# Reshaping a minibinder against a redoxin domain-containing protein

Let's begin with the surface our binder covers. The target is a redoxin domain-containing protein, and this patch is built mostly from loops, with some helix alongside. It offers exposed aromatic rings, together with a mixture of small, polar and charged side chains.

Here is the target: MVDVGDDAPDFTAPLADGDVGSFTLSEELGDEPLVLAFYPGAFTGVCTDEMCTFRDNLDAFEDVGATVYGVSVDTPFANNEFRDQNDLDFDLVSDSDKEAVEAFDVVDDDFAGFGYAVAKRSVFVLDADGEVTYKWVTDDPGVEPDYEEVEEAAAEAAD

And here is our starting minibinder, 65 residues long: SKEEAIRQVERAQRLIDERGYSVEENPDLRRARDLAYEMVKKGELTDPQLFFINLAARILAEQRQ

The two are predicted to dock like this:
């Protein structure tokens, strides 16, 4: 289990950045806090509301020097389409091999009772050194994070 | 509408079948279709066609491993 005060586990996954890139957490550290927003699945209503809220608030994160990434097990093709449909101004990590969801211990392995592994909705804030400074996880995919709380955590991680 | 969302799931199944991946003969794809229909009934999908196609693509990739 990954908790506040732990070093975030490293991982590598495709990056849906409008093309298909690569994301390795250890290569993204060092300059700014990171916000990792895990979501169960592209093209669902609650996930759309969540990603659009991060989009709408992106200036607040950028003002404190924090970078936001969405993370799901969706393919990079699907996440690029999801990004495009919703005009998301931040990149989505396609953890399709489930490396990140397993390392952060946020696997929901029985999505809606149908036996599909997805990410539990969760938010981790990492400082520039990769230490977890904020963690929120829900077992209820209908529950959204407290966005003001996440913004405050990102600001604190940048101090 | 719910009726339009149901048609999108049906269209996704037809596209998958046309590519040679019989949904009816693959229990995992049938289960993914059932999930898509349940989520349509609850109004939880913003793009039912792409939701099912994406889930089917994941399932098929895992079956080939």

Every structure and every change in binding here comes from a computational model, with nothing measured. The binder meets the target through its second and third helices and the loop between them. Each step makes substitutions in the best binder so far, which we'll call the parent.

## Step 1: Leu35→Glu/Glu38→Gln/Asn54→Asp

With Leu35→Glu/Glu38→Gln/Asn54→Asp, the binder is predicted to bind more tightly, and this becomes the parent. On the second helix, position 35 keeps target Phe114 but trades Phe111 and Tyr116 for Ala112, while position 38 lets go of Phe114.

On the third helix, Asn54 hydrogen-bonded to target Asp74 and Thr75. Asp54 bonds to both the side chain and backbone of Thr75. That puts it near the like charge of Asp74, but binder Arg58 gains a salt bridge to Asp74, which may ease the repulsion. This step alone cannot apportion the credit.

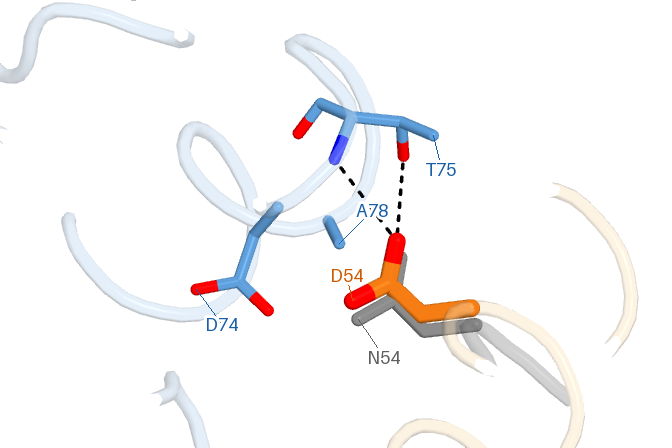
Asn54→Asp beside target Asp74, Thr75 and Ala78, with the old side chain gray, the new one orange and target residues blue. Only one of the repeated predictions is pictured each time, with dashes for its possible hydrogen bonds; the text follows the consensus of the predictions, so the two can differ.

## Step 2: Arg31→Leu/Glu35→Tyr/Thr46→Leu

Arg31→Leu/Glu35→Tyr/Thr46→Leu makes predicted binding much weaker, and the model cannot place the binder reliably. In the parent, Arg31 and Glu35 rest against target Phe114, while Thr46, in the connecting loop, hydrogen-bonds to the backbone of target Phe43. Leucine has no hydroxyl to offer there, though any of the three changes could be responsible.

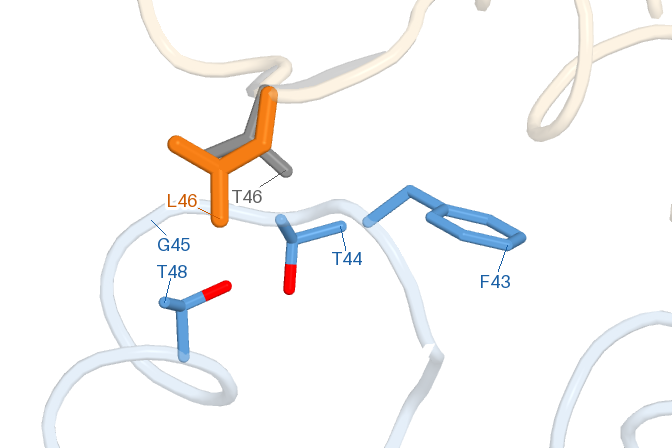
Thr46→Leu on the parent's pose, with target Phe43, Thr44 and Gly45.

## Step 3: Thr46→Tyr/Arg58→Pro/Gln65→His

The computed effect of Thr46→Tyr/Arg58→Pro/Gln65→His is a large reduction in binding, with no trustworthy pose. The binder's terminal Gln65 only grazed target Asp97, so suspicion falls on the other two. Proline removes the salt bridge to target Asp74 and may distort the third helix, and tyrosine may crowd the loop.

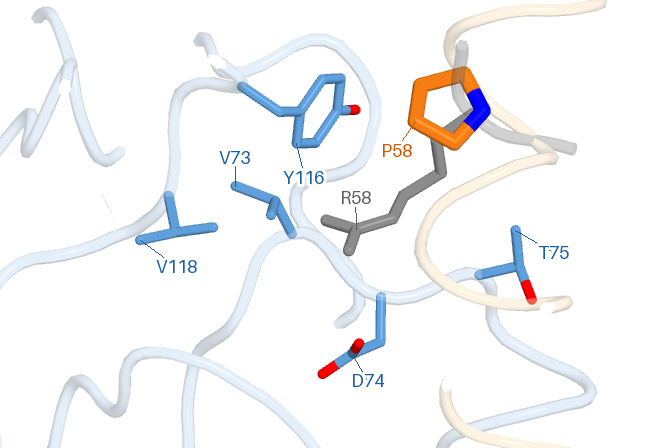
Arg58→Pro on the parent's pose, with target Val73, Asp74 and Tyr116.

## Step 4: Thr46→Ala

With Thr46→Ala alone, the binder is expected to bind far less tightly, and its placement becomes uncertain. Thr46 holds the backbone of target Phe43 through both its own backbone and its hydroxyl, and also nestles against that residue. Alanine could still make the backbone bond, so we infer that the side chain itself matters.

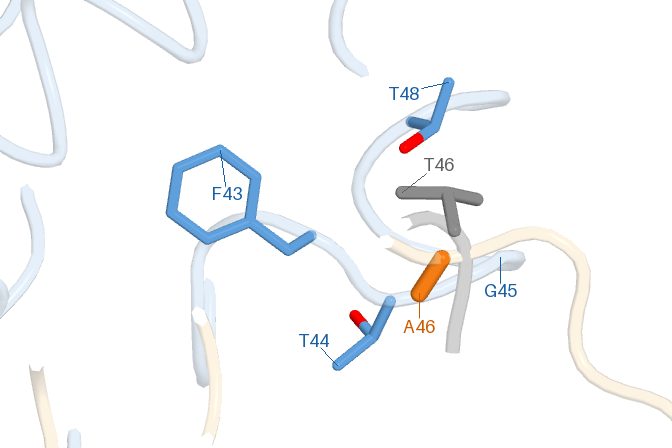
Thr46→Ala on the parent's pose, near target Phe43, Thr44 and Thr48.

## Step 5: Ile59→Asp

Ile59→Asp makes modelled binding much weaker. On the third helix, Ile59 lay against target Tyr116, and aspartate hardly reaches it. Next door, binder Arg58 loses its packing and salt bridge with target Asp74. A short, charged group is probably a poor replacement for a hydrocarbon surface beside that ring.

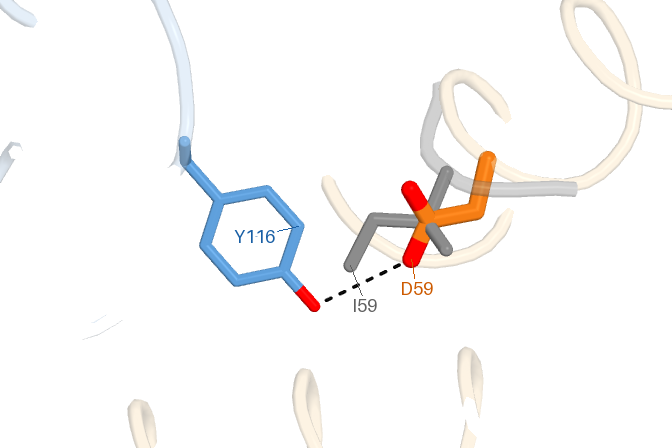
Ile59→Asp with target Tyr116.

## Step 6: Asp54→Lys/Arg58→Ala/Glu62→Lys

Judged against the parent, Asp54→Lys/Arg58→Ala/Glu62→Lys brings a steep reduction in predicted binding, and no dependable complex emerges. Along the third helix, these changes remove the partners of target Thr75, Asp74 and Lys98, respectively. Lysine at 62 would also face a like charge, but we cannot separate the costs.

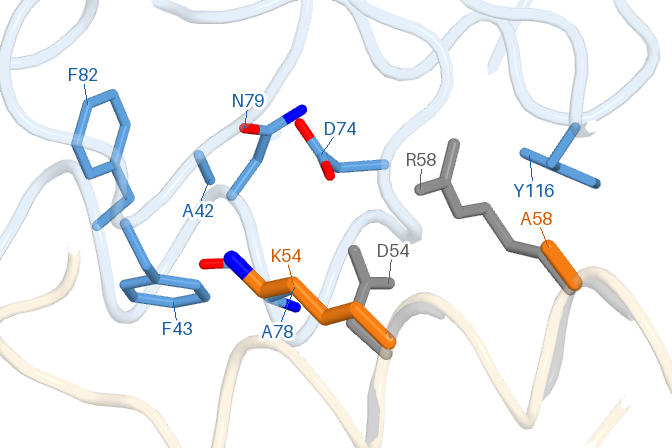
Asp54→Lys/Arg58→Ala on the parent's pose, with target Asp74, Ala78 and Tyr116.

## Step 7: Glu62→Ser

With Glu62→Ser, the binder is predicted to hold the target far more loosely, and the model is unsure where it sits. Glu62, late in the third helix, formed a salt bridge with target Lys98 and both hydrogen-bonded to and leaned on target Tyr116. Serine is neutral, and probably too short to span those partners.

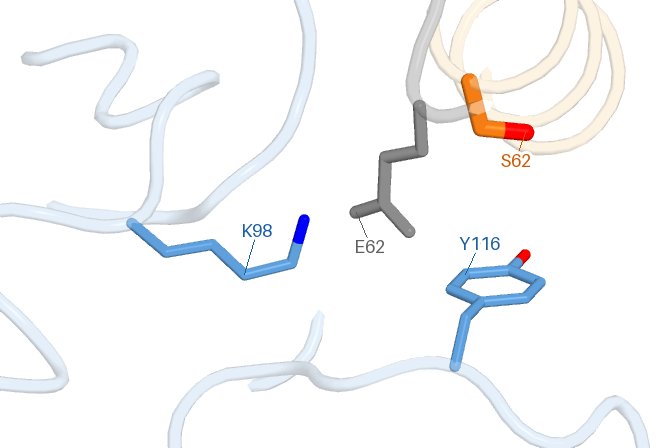
Glu62→Ser with target Lys98 and Tyr116.

## Step 8: Glu44→Gln/Asp54→Glu/Leu55→Ile

Glu44→Gln/Asp54→Glu/Leu55→Ile makes computed binding much weaker, leaving the pose unresolved. Notice how conservative each change looks. Binder Glu44 meets target Gly45 through its backbone, which glutamine could do too. The longer acid at 54 may overshoot target Thr75, or isoleucine's branching may fit poorly where Leu55 met target Phe114 and Tyr116.

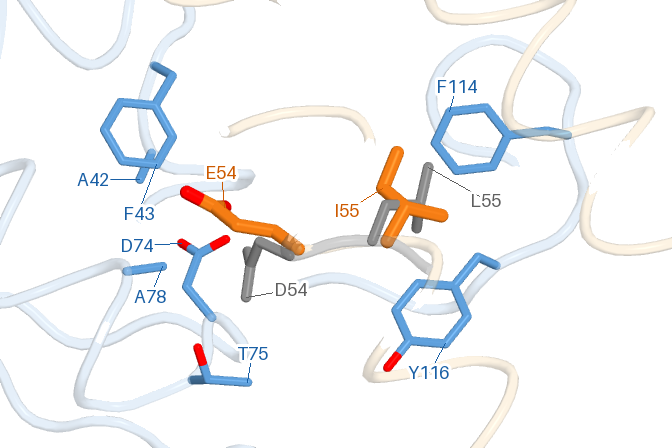
Asp54→Glu/Leu55→Ile on the parent's pose, with target Asp74, Thr75, Phe114 and Tyr116.

## Step 9: Asp47→Asn/Leu55→Ala/Glu62→Asn

The predicted effect of Asp47→Asn/Leu55→Ala/Glu62→Asn is a large loss of binding, without a credible pose. In the binder's loop, Asp47 touched target Phe43 and hydrogen-bonded to target Gln85. Asparagine might manage that, but alanine offers less surface to target Phe114 and Tyr116, and a neutral 62 cannot form the salt bridge. Each could contribute.

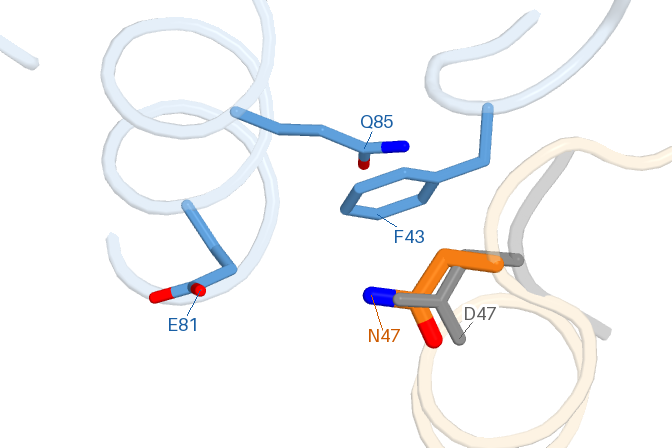
Asp47→Asn with target Phe43, Glu81 and Gln85.

## Step 10: Arg31→Phe

With Arg31→Phe, the modelled binder binds far less tightly and has no settled position. Arg31, on the second helix, lay against target Phe114, so you might expect a ring to suit it. Perhaps this spot needs a flexible or polar side chain, but that contact alone doesn't explain so large a loss.

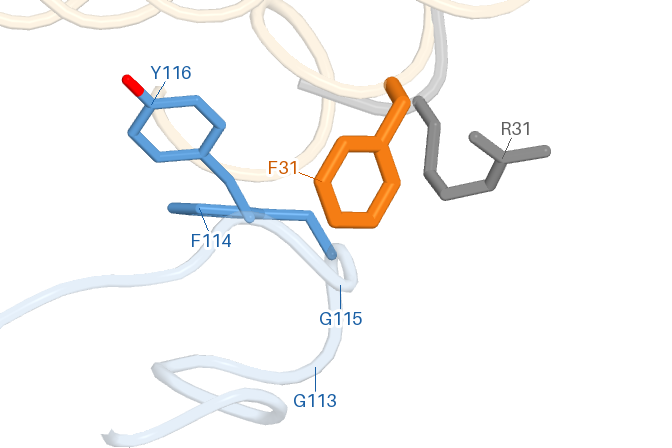
Arg31→Phe on the parent's pose, with target Phe114, Gly115 and Tyr116.

## Step 11: Asp54→Leu

Asp54→Leu makes expected binding much weaker, and the model finds no convincing arrangement. Leucine removes the like charge beside target Asp74, but it also gives up the hydrogen bonds to target Thr75. Those bonds seem to be worth more than any relief from repulsion.

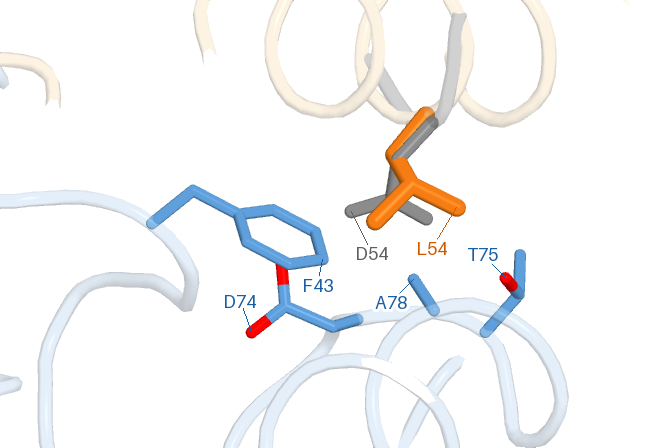
Asp54→Leu on the parent's pose, with target Asp74, Thr75 and Ala78.

## Step 12: Phe51→Trp

The effect of Phe51→Trp on predicted binding is an improvement, so we carry it forward in the new parent. On the third helix, Phe51 touched target Thr44 and Phe114; tryptophan lies against target Phe43 instead. Binder Arg31 also loses touch with Phe114. The broader ring plausibly reinforces the packing around Phe43, where binder Thr46, Asp47 and Leu50 already gather.

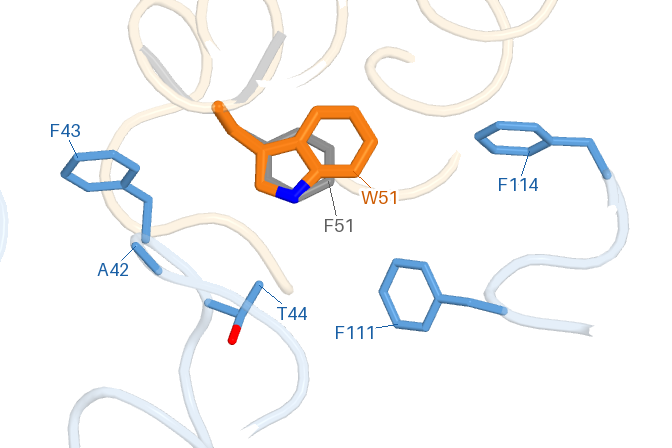
Phe51→Trp with target Phe43, Thr44, Phe111 and Phe114.

## Step 13: Arg58→Ser

With Arg58→Ser, the binder is computed to bind less tightly. Arginine reached across target Val73, Asp74 and Tyr116. Serine keeps only Tyr116, adding a hydrogen bond to it, while binder Ile59 loses that ring. Binder Arg31 returns to target Phe114, but these gains apparently cannot repay the lost salt bridge and packing.

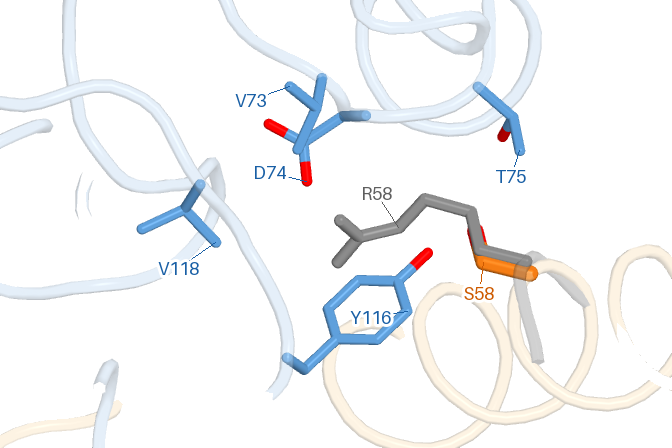
Arg58→Ser with target Val73, Asp74 and Tyr116.

## Step 14: Thr46→Pro/Trp51→Phe/Asp54→Lys

Thr46→Pro/Trp51→Phe/Asp54→Lys makes predicted binding much weaker, with no reliable structure to inspect. Proline lacks both the hydroxyl and the backbone NH that threonine can offer target Phe43. Phenylalanine undoes the gain at 51, and lysine replaces the hydrogen-bond acceptor facing target Thr75. All three are plausible liabilities.

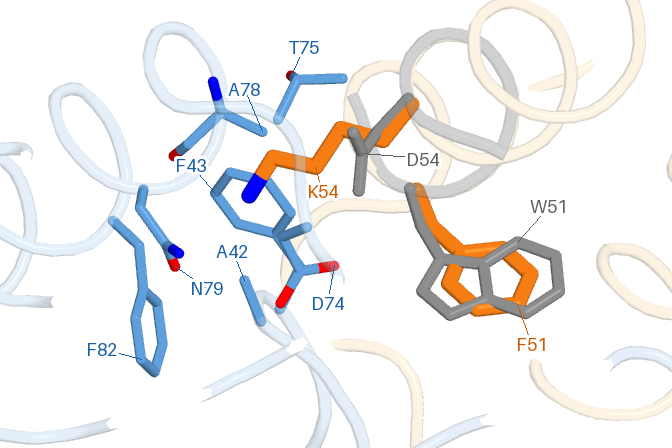
Trp51→Phe/Asp54→Lys on the parent's pose, with target Phe43, Asp74 and Thr75.

## Step 15: Asp54→Asn

Against the parent, Asp54→Asn produces a large reduction in modelled binding. Restoring the starting residue on its own suggests that aspartate contributed in step 1. Asparagine still hydrogen-bonds to target Thr75 and adds a bond to target Asp74, so the local contacts don't explain the drop. Elsewhere, binder Thr46 loses its packing against target Phe43, as does binder Arg58 against Asp74, hinting at a shifted fit.

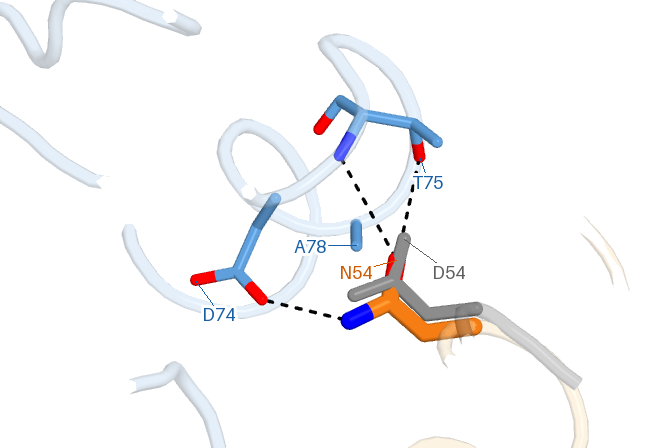
Asp54→Asn with target Asp74, Thr75 and Ala78.

## Step 16: Thr46→Ser

With Thr46→Ser, the binder is predicted to bind far less tightly. Serine preserves the hydrogen bonds to target Phe43 but loses the packing, which points to threonine's methyl group. Binder Leu50 picks up target Phe77, while binder Arg58 and Glu62 stop packing against target Asp74 and Tyr116, respectively. That methyl may help seat the whole interface.

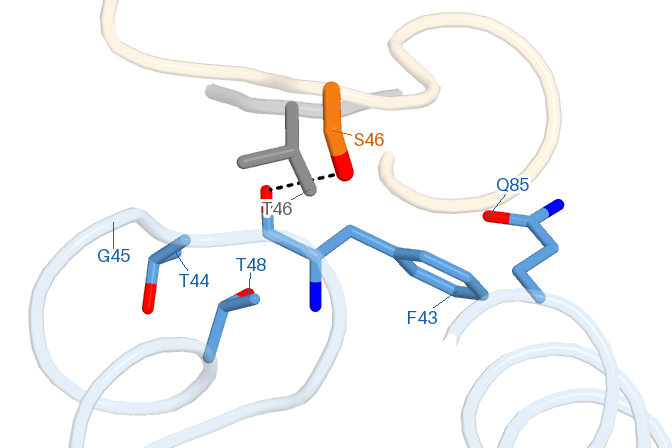
Thr46→Ser with target Phe43, Thr44, Gly45 and Thr48.

## Step 17: Leu50→Phe

Leu50→Phe makes computed binding much weaker. At this spot on the third helix, either side chain touches target Phe43 and Glu81. What changes is the neighbor: binder Trp51 loses its contact with Phe43. The added ring may compete with tryptophan for room.

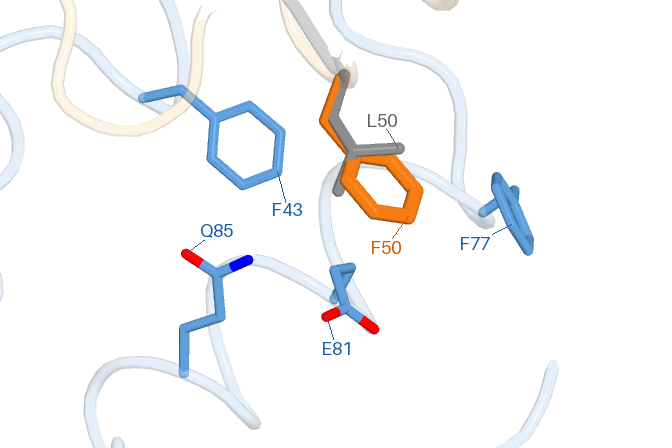
Leu50→Phe with target Phe43, Phe77, Glu81 and Gln85.

## Step 18: Glu35→Trp/Thr46→Phe/Asp47→Met

The expected effect of Glu35→Trp/Thr46→Phe/Asp47→Met is a sharp reduction in binding, and the pose is in doubt. The binder's loop loses the side chains that hydrogen-bond to target Phe43 and Gln85, while position 35 puts a bulky ring beside target Ala112 and Phe114. Given the single substitutions at 46, losing threonine could be enough.

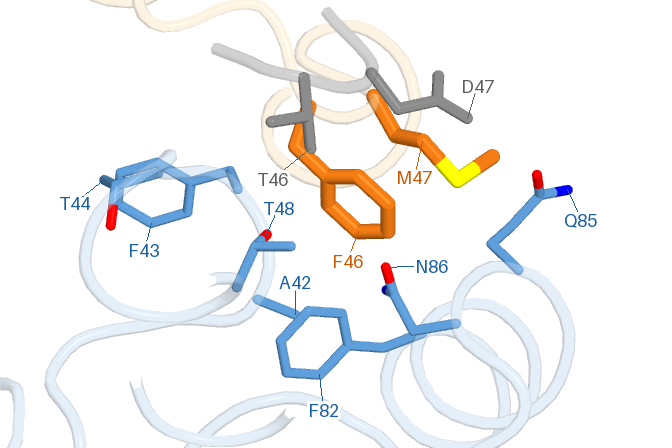
Thr46→Phe/Asp47→Met on the parent's pose, with target Phe43, Thr48 and Gln85.

## The resulting design and what this target wants

Our best design comes from step 12. It carries Leu35→Glu/Glu38→Gln/Phe51→Trp/Asn54→Asp and is predicted to bind far better than the start, with a confidently modelled interface.

Here is its sequence: SKEEAIRQVERAQRLIDERGYSVEENPDLRRARDEAYQMVKKGELTDPQLWFIDLAARILAEQRQ

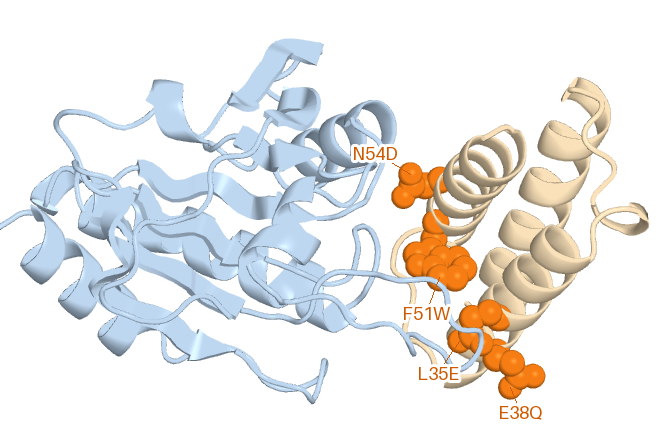
The whole final complex, with the target pale blue, the binder pale orange and side chains that differ from the start as orange spheres.

So what do the predictions favor? Around target Phe43, they favor a close fit: threonine at binder position 46, supplying both hydroxyl and methyl, and leucine at 50 beside tryptophan at 51. Binder Glu44 and Asp47 add hydrogen bonds to target Gly45 and Gln85, though neither is tested alone.

Along the third helix, they favor aspartate at 54 for target Thr75, despite the neighboring acid, with arginine at 58 for target Asp74 and glutamate at 62 for target Lys98. Hydrophobic side chains at 55 and 59 cover target Tyr116, with the clearer evidence for isoleucine at 59. The separate value of binder Glu35 and Gln38 remains unknown.

The predictions argue against aromatic rings at 31 or 50, an acid at 59, and trimming either salt-bridging side chain to serine. And be wary of look-alikes: on this surface, even serine at 46 or asparagine at 54 carries a large predicted cost.